Side-chain substitutions in a minibinder against an anti-sigma factor antagonist

The starting design was a helical minibinder of 79 residues, modelled with its second and third helices lying against an anti-sigma factor antagonist from Streptomycetaceae.

Target sequence: MRTFHVGVTERPDRTVVTLTGELDSDTCPRVTRVTDTVSLTGRTLGLDLSGVSFMDSSGLNMLLVLRLRAEAENGALELYGMQEQGRRLLQLTGAGVLFSVRPALAV

Starting binder sequence: SEDEEDEEELEYLRGIMRALKKSVEKLKKKLKNKQDKKFLKRMFERLEESYKEAKKNPSKKEIVRAQIKLLKIIIKQLQ

This is the structural model for those sequences.
């Protein structure tokens, strides 16, 4: 059984949602339930993906939906610490240009 | 019936998956990049897991279709 964790850290200018595990059809709803509680009006939503070892089509779709929502609410979506598998998925699908991908957050 | 329709669609998807497995194995032998081989292998394994879930819950058929579509894109780009 795969473990999955969603954590939230509020910062003055952004909310950081930290994910650990794999992003798939079973885990993405847990992320969405958390991100639905976050206001993006004029704020950045940061997703810390440094603990995400794998994502599939469900994970990619979740990111695309969050990007669209951030635009609609005049906020921003930033992705931190994406691992090699996720970066390759974005590259091969051509979706990388849609996201702000940044280095892992400092501890 | 809806149950028979679901089973027919799942069998159809399984047929596509068998063809994709052959393509994946063929491409893996051609690939020089070890990380791309690992990536392709893991993506196909996830498709197989999604299919098993859809057999238990046929409403998850659309997840299998999405994974098939994604895998086809990946295979095309890695060729």
């Amino acid at each position: 059984m795969r473990t999955f964790h969603v954590g939230v850290t509020e910062r003055p200018d952004r909310t950081v949602v930290t994910l650990t595990g794999e992003l798939d059809s079973d885990t993405c709803p847990r992320v969405t339930r958390v991100t639905d509680t976050v206001s993006l009006t004029g704020r950045t939503l940061g997703l810390d993906l440094s603990g995400v070892s794998f994502m599939d089509s469900s994970g990619l779709n979740m990111l695309l939906v969050l990007r669209l929502r951030a635009e609609a609410e005049n906020g921003a979506l930033e992705l931190y610490g994406m691992q090699e598998q996720g970066r390759r998925l974005l590259q091969l699908t051509g979706a990388g240009v849609l996201f702000s991908v940044r280095p892992a957050l400092a501890v | 019936s809806e149950d028979e329709e679901d089973e027919e669609e799942l069998e159809y998807l399984r047929g596509i998956m068998r063809a994709l497995k052959k393509s994946v194995e063929k491409l893996k032998k051609k690939l020089k990049n070890k990380q791309d081989k690992k990536f392709l292998k893991r993506m196909f394994e996830r498709l197989e897991e999604s299919y098993k879930e859809a057999k238990k819950n046929p409403s998850k058929k659309e997840i299998v279709r999405a994974q098939i579509k994604l895998l086809k894109i990946i295979i095309k780009q890695l060729q």

All structures and effects on binding were computed, not measured, and may be mistaken.

On binder helix 2, R42 and R46 formed salt bridges with target E22 and D56, respectively, and joined M43 around target F54. Binder Q35 rested on target E84, D36 paired with target R88, and F39 lay across target Q85, R88, L89 and L92. On helix 3, K60 paired with target D26, I63 touched target S25, and Q67 hydrogen-bonded to target D56 and S57. Binder L70 met target S57 and L89, while Q77 and L78 covered target L92. Each step altered the best binder so far, called the incumbent, and was compared with it.

1. D3→E made a far poorer predicted binder. The aspartate, on helix 1, had no persistent contact with the target, yet lengthening it by a methylene group left the binder without a reliable placement. The contacts did not explain this result, and the starting design was retained.

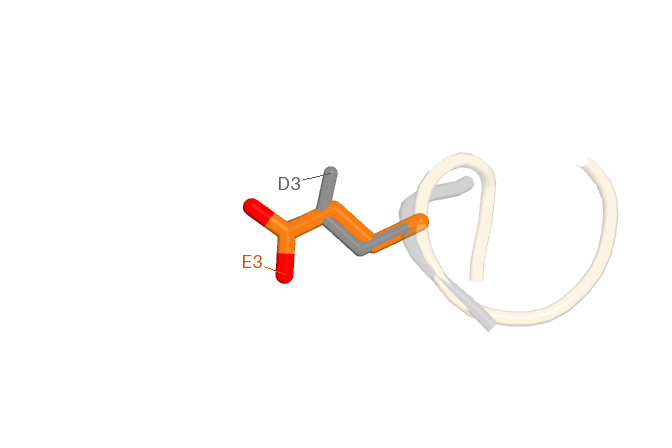
D3→E overlaid on the earlier pose, with the old side chain gray and the new one orange; target residues, otherwise blue, are too distant to appear. Each close-up shows one of several predicted models, with close polar atoms joined by dashes; the discussion ignores those that don't recur across predictions.

2. With R65→K, predicted affinity rose, and the variant became the incumbent. Neither side chain at this helix 3 position engaged the target steadily, and the positive charge was conserved. Elsewhere, binder K60 lost its salt bridge to target D26. That suggested the bridge was dispensable, but did not account for the gain.

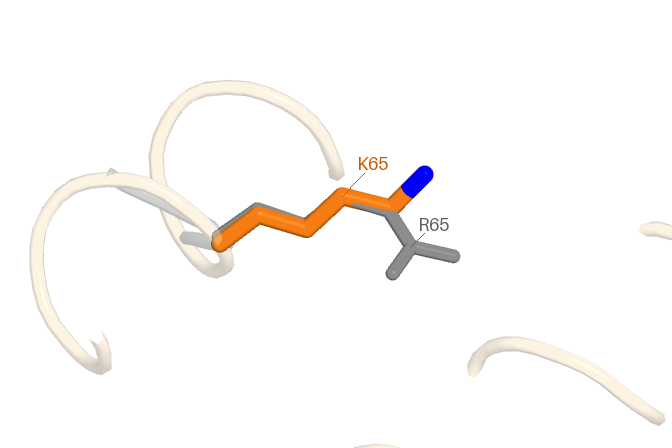
R65→K, with no target residue near enough to be drawn.

3. K37→E + F39→I + M43→Q + Q77→R ranked higher and was carried forward. Q43 kept the methionine's contact with target F54, reached target D56 and hydrogen-bonded to the backbone of target M55, an interaction suited to an amide. R77 stayed on target L92 and added a hydrogen bond to the backbone of target Q91. The smaller I39 retained target R88 and L92 but released Q85 and L89, while position 37 remained out of contact. Along helix 3, L70, I73 and I74 gained contacts with target D56, T93 and L89, respectively, as Q67 let go of target D56. The new bonds to the target backbone plausibly helped, although no substitution was isolated here.

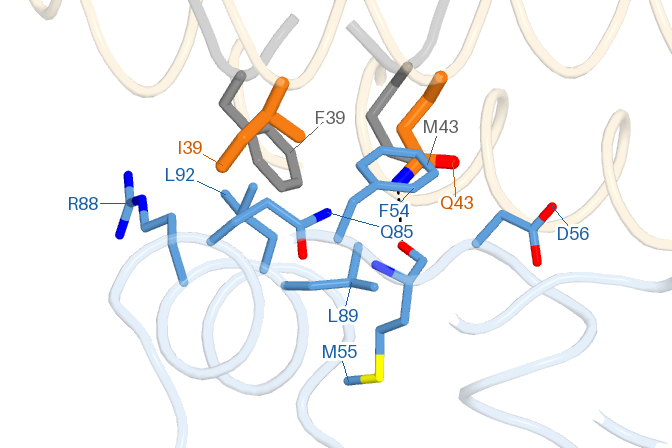
F39→I and M43→Q with target F54, M55, D56, R88 and L92.

4. R42→N + Q43→A + L70→Q + I73→L was much less likely to bind, by the model, and was discarded. No dependable complex emerged, so only the former contacts could be interpreted. N42 lacked the charge that had paired with target E22, A43 had no amide to offer target M55, and Q70 put a polar group where leucine had met target L89. Any of these, or the reshaped side chain beside target T93, could have contributed.

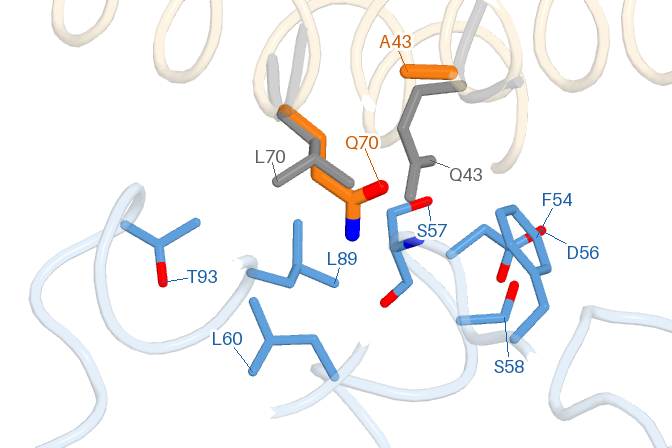
L70→Q and Q43→A overlaid on the earlier pose, with target F54, D56, S57 and L89.

5. Predicted affinity fell sharply with Q43→R + Q67→T, and the binder's position became uncertain. Both glutamines had hydrogen-bonded to the target backbone, Q43 at M55 and Q67 at S57. Arginine may have been too long for the first site, despite the nearby negative charge of target D56, and threonine too short for the second.

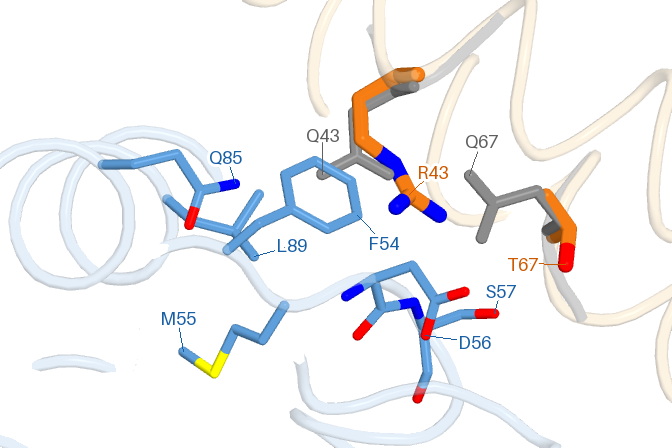
Q43→R and Q67→T overlaid on the earlier pose, near target M55, D56 and S57.

6. R42→S + Q43→A + I63→Y + Q67→E ranked far lower, with no trustworthy arrangement of the two chains. Serine and alanine removed the groups that had bonded to target E22 and M55, and tyrosine added bulk where isoleucine had touched target S25. Glutamate preserved the shape of Q67 but exchanged its hydrogen-bond donor for a negative charge, probably unwelcome near target D56. These effects could not be separated.

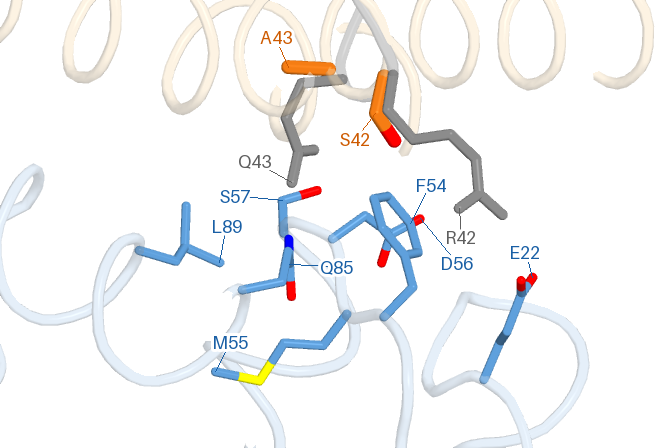
Q43→A and R42→S overlaid on the earlier pose, with target E22, F54 and M55.

7. The double reversion Q43→M + R77→Q gave a much poorer predicted binder that could not be placed with confidence. It withdrew the side chains that had bonded to the backbone of target M55 and Q91. Because M43 and Q77 had both sat at the starting interface, their adequacy apparently depended on context, perhaps on the larger F39 that had since been replaced.

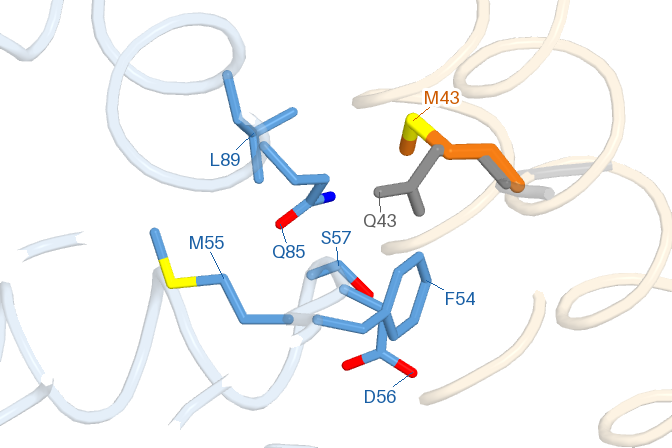
Q43→M overlaid on the earlier pose, beside target F54, M55 and D56.

8. R46→K + V64→L was more likely to bind, by the model, and became the incumbent. R46 had formed salt bridges with target E22, D24 and D56. Lysine kept only the bridge to D24, still lay against target F54 and D56, and remained near the like charge of target R2. Position 64 had no lasting target contact before or after, but binder Q67 gained a backbone hydrogen bond to target S57. The slimmer lysine may have let the helices settle more favorably, or L64 may have acted indirectly. In either case, giving up salt bridges was compatible with a better prediction.

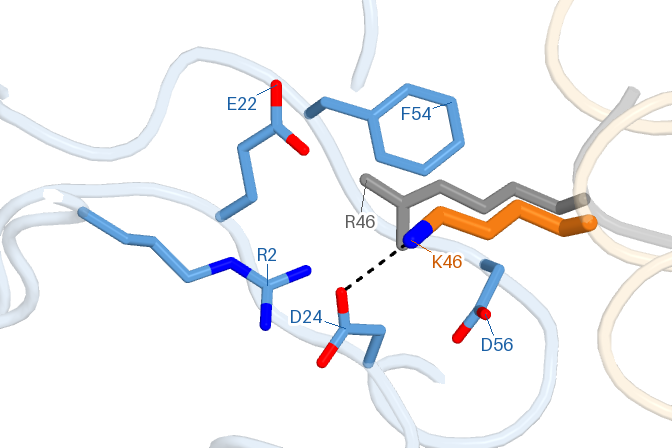
R46→K among target R2, E22, D24, F54 and D56.

9. Q35→K + E37→D + S50→L + R77→K lowered predicted affinity greatly and left the binding mode unresolved. In the incumbent, Q35 and R77 had lain against target E84 and L92, respectively, each hydrogen-bonding to its partner's backbone. E37 and S50 had no steady partners on the target. The lysines were therefore the likelier causes, though an effect on the binder's own helix could not be excluded.

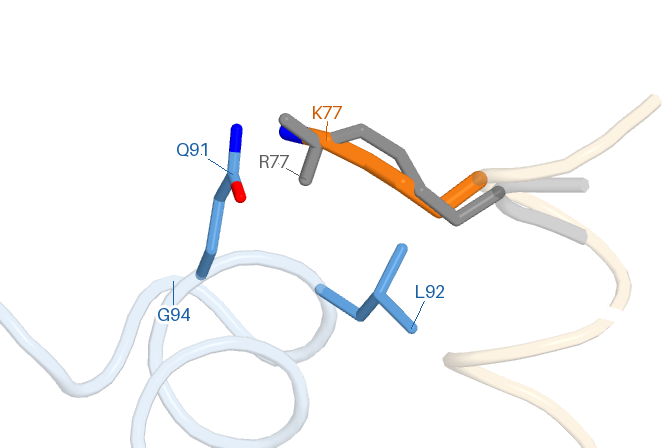
R77→K beside target Q91, L92 and G94.

10. Q43→N, on its own, ranked far lower. Asparagine only grazed target F54, D56 and Q85, and the hydrogen bond to target M55 disappeared. Binder Q67 also lost its backbone bond to target S57 while coming against D56, and binder R42 approached the positively charged target R2. Since the amide was retained on a side chain one carbon shorter, the result implied that reach mattered at this position.

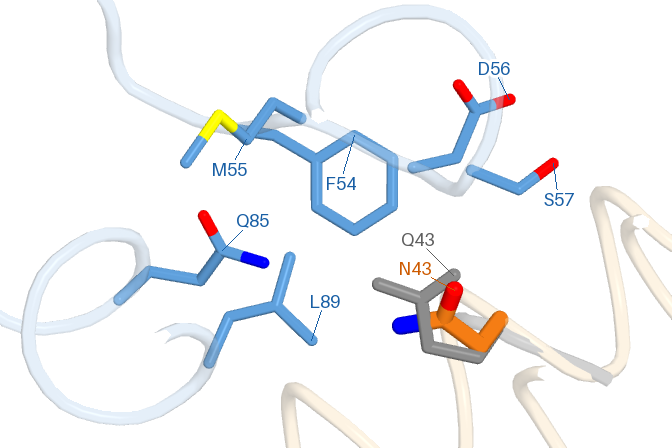
Q43→N with target F54, M55, D56 and Q85.

11. Q43→Y + R77→K was a far poorer predicted binder, for which no credible placement was found. A rigid aromatic ring was probably ill suited to the space glutamine had occupied beside target F54 and M55. Lysine conserved the charge at position 77 but lacked arginine's broad guanidinium group, which may have mattered at target L92. Either substitution might have been responsible.

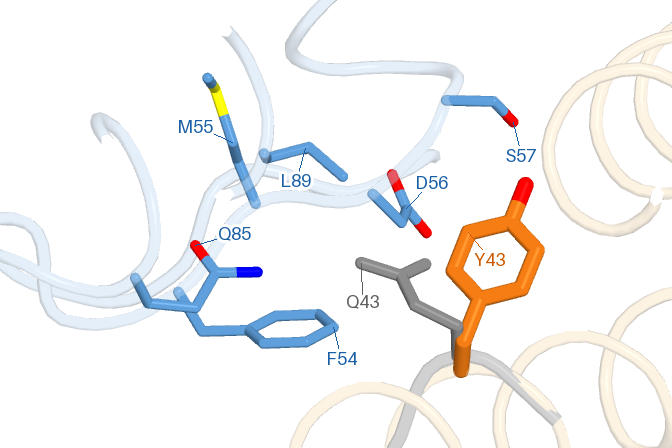
Q43→Y overlaid on the earlier pose, near target F54, M55 and D56.

12. After Q43→Y + Q67→H + I73→N + I74→V, predicted affinity dropped steeply and the interface was no longer well defined. Rings replaced the flexible amides that had bonded to target M55 and S57. Meanwhile, the isoleucine on target T93 became polar, and the one on target L89 and L92 was shortened. Both hydrogen bonding and nonpolar packing may thus have suffered.

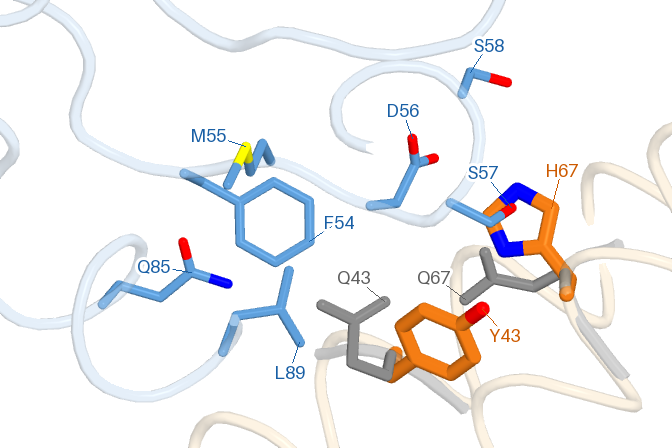
Q43→Y and Q67→H overlaid on the earlier pose, with target F54, M55 and S57.

13. Q43→M + K46→R + K65→R + R77→Q was much less likely to bind, by the model. Every substitution restored a starting residue, yet the variant had no convincing orientation on the target. It shared with step 7 the removal of Q43 and R77, so the loss of their bonds to the target backbone offered a common explanation. The cost of restoring the two arginines remained unknown.

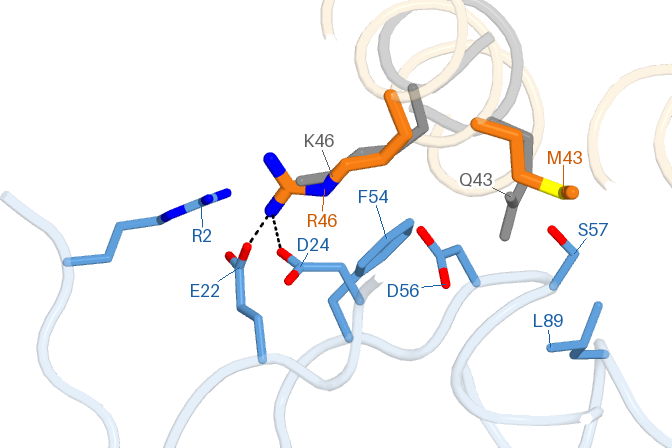
K46→R and Q43→M with target E22, D24, F54 and D56.

14. The single substitution R77→M ranked far below the incumbent, and the complex could not be modelled reliably. Methionine offered a long nonpolar chain that might have covered target L92, but it carried no charge and could not donate a hydrogen bond to that residue's backbone. Arginine's polar tip therefore appeared important even beside a hydrophobic target residue.

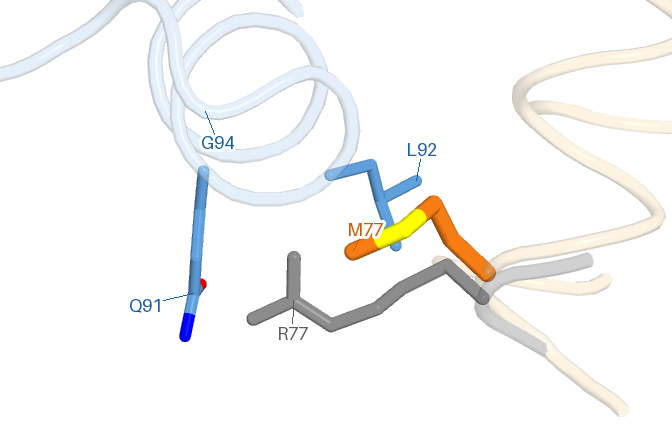
R77→M beside target Q91, L92 and G94.

15. K46→I + A66→T + Q67→E + L70→F produced a much poorer predicted binder, which sat in a shifted position. I46 touched target D56 and S57, abandoning F54 and the salt bridge to D24. E67 hydrogen-bonded to target S57 and N61, while position 66 moved from brushing the former to brushing the latter. F70 lay on target S57, L60 and T93, away from L89. Binder Q35, K38 and I39 picked up contacts, but R42 lost its bridge to target E22, and Q43 lost its hold on target F54 and M55. The new packing evidently did not compensate for the displaced interactions.

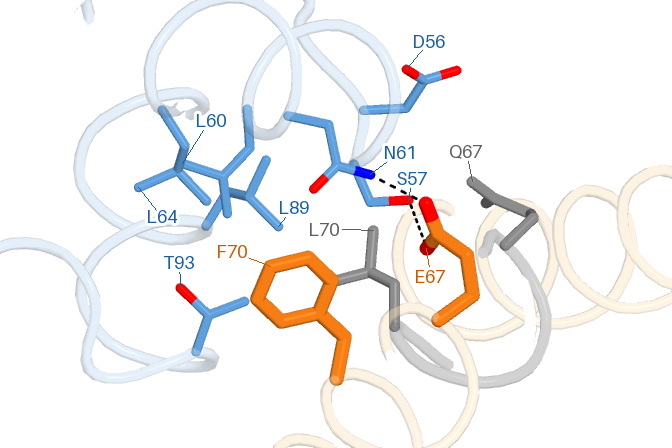
L70→F and Q67→E with target S57, L60, N61 and T93.

16. Predicted affinity fell a long way with Q43→G + I63→R, and no secure binding geometry remained. Glycine removed the whole side chain that had fitted against target F54, M55 and D56, and it also tends to destabilize helices. Arginine brought length and charge to the contact with target S25, although the change at position 43 may have been sufficient.

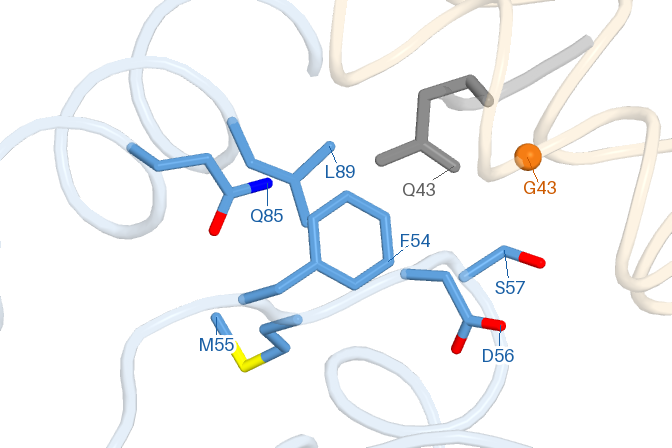
Q43→G with target F54, M55 and D56.

17. K46→R + I63→K + Q67→R + L70→I ranked much lower, and its placement was doubtful. Added positive charge might seem suited to a surface bearing target D24 and D56, but here it came at the expense of the glutamine bonded to target S57 and the isoleucine on target S25. Branching closer to the backbone at position 70 may also have disturbed the fit to target L89. R46 had been accommodated earlier, making it a less likely sole cause.

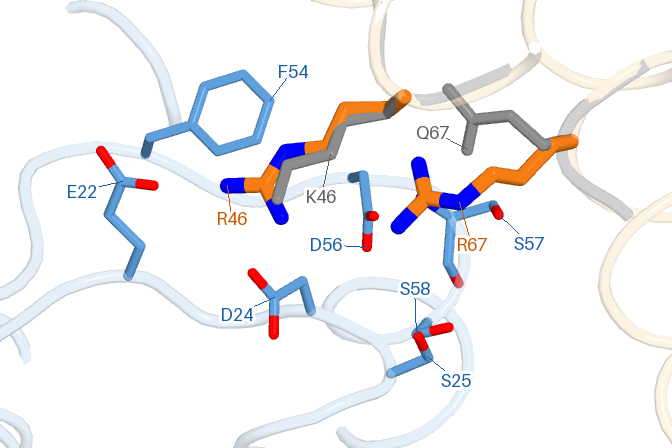
K46→R and Q67→R overlaid on the earlier pose, near target D24, D56 and S57.

18. I73→A left the design far less likely to bind, by the model. Isoleucine had rested on target T93, whereas alanine only skimmed target L92. Binder R77 lost its hydrogen bond to target L92 and Q67 lost its backbone-mediated bonds with target S57, although Q35 gained a contact with target Q85. The bulk of I73 thus seemed to position helix 3 for the polar interactions on either side.

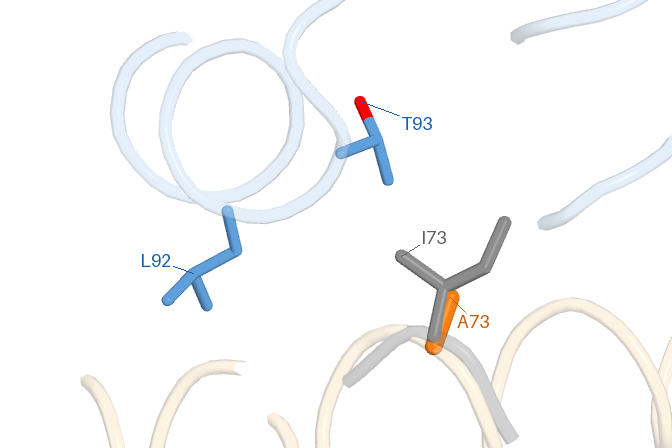
I73→A beside target L92 and T93.

19. Q43→M alone made a far poorer predicted binder, with no well-supported position on the target. Methionine resembles glutamine in length and had contacted target F54 in the starting design, but it lacks the amide that bonded to target M55. Together with step 10, this suggested that the incumbent needed both the length and the polar end of glutamine.

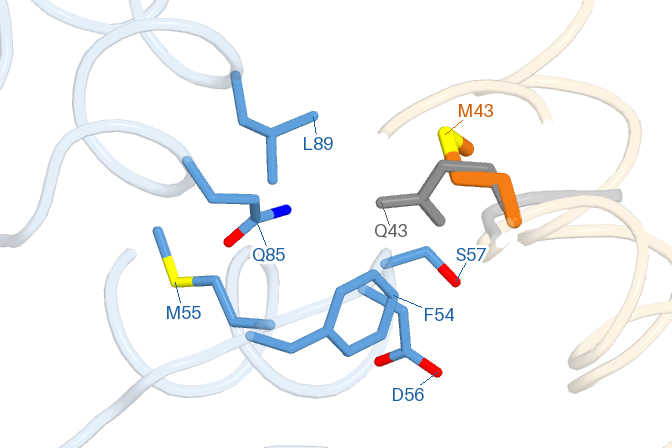
Q43→M with target F54, M55, D56 and S57.

The best design was the incumbent established in step 8, which carried K37→E + F39→I + M43→Q + R46→K + V64→L + R65→K + Q77→R. It ranked far higher than the starting design, and its interface was predicted with confidence.

Final binder sequence: SEDEEDEEELEYLRGIMRALKKSVEKLKKKLKNKQDEKILKRQFEKLEESYKEAKKNPSKKEILKAQIKLLKIIIKRLQ

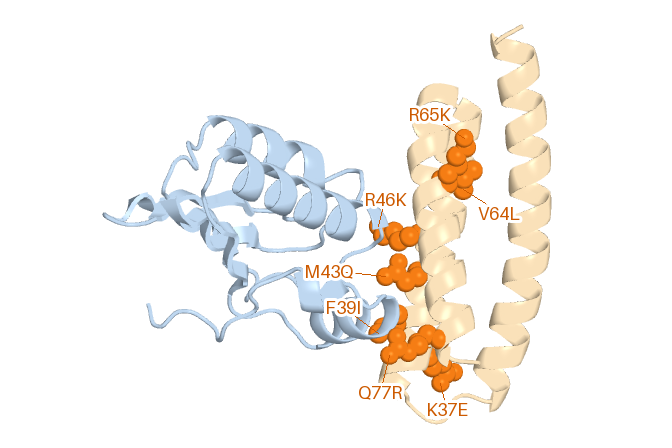
The final complex, with the target pale blue, the binder pale orange and the side chains that differ from the start as orange spheres.

Overall, the predictions favored a binder that hydrogen-bonded to the target's exposed backbone and supported those bonds with nonpolar packing. Single substitutions gave the clearest evidence for glutamine at binder position 43, reaching target M55, arginine at 77, bonding to target L92, and a bulky aliphatic residue such as isoleucine at 73, against target T93. Glutamine at 67, bonded to target S57, fitted the same pattern, although it was only ever replaced in combination.

With less direct support, the favored interface placed basic residues at 42 and 46 against target F54 and paired them with target E22 and D24. It set aliphatic residues at 70, 74 and 78 over target L89 and L92, with I63 on target S25, Q35 on target E84, and D36 and I39 at target R88. The predictions disfavored shortening Q43 or removing its amide, trimming I73 to alanine and making position 77 nonpolar, as well as combinations that added rings or charges at the expense of the glutamines bonded to the target backbone.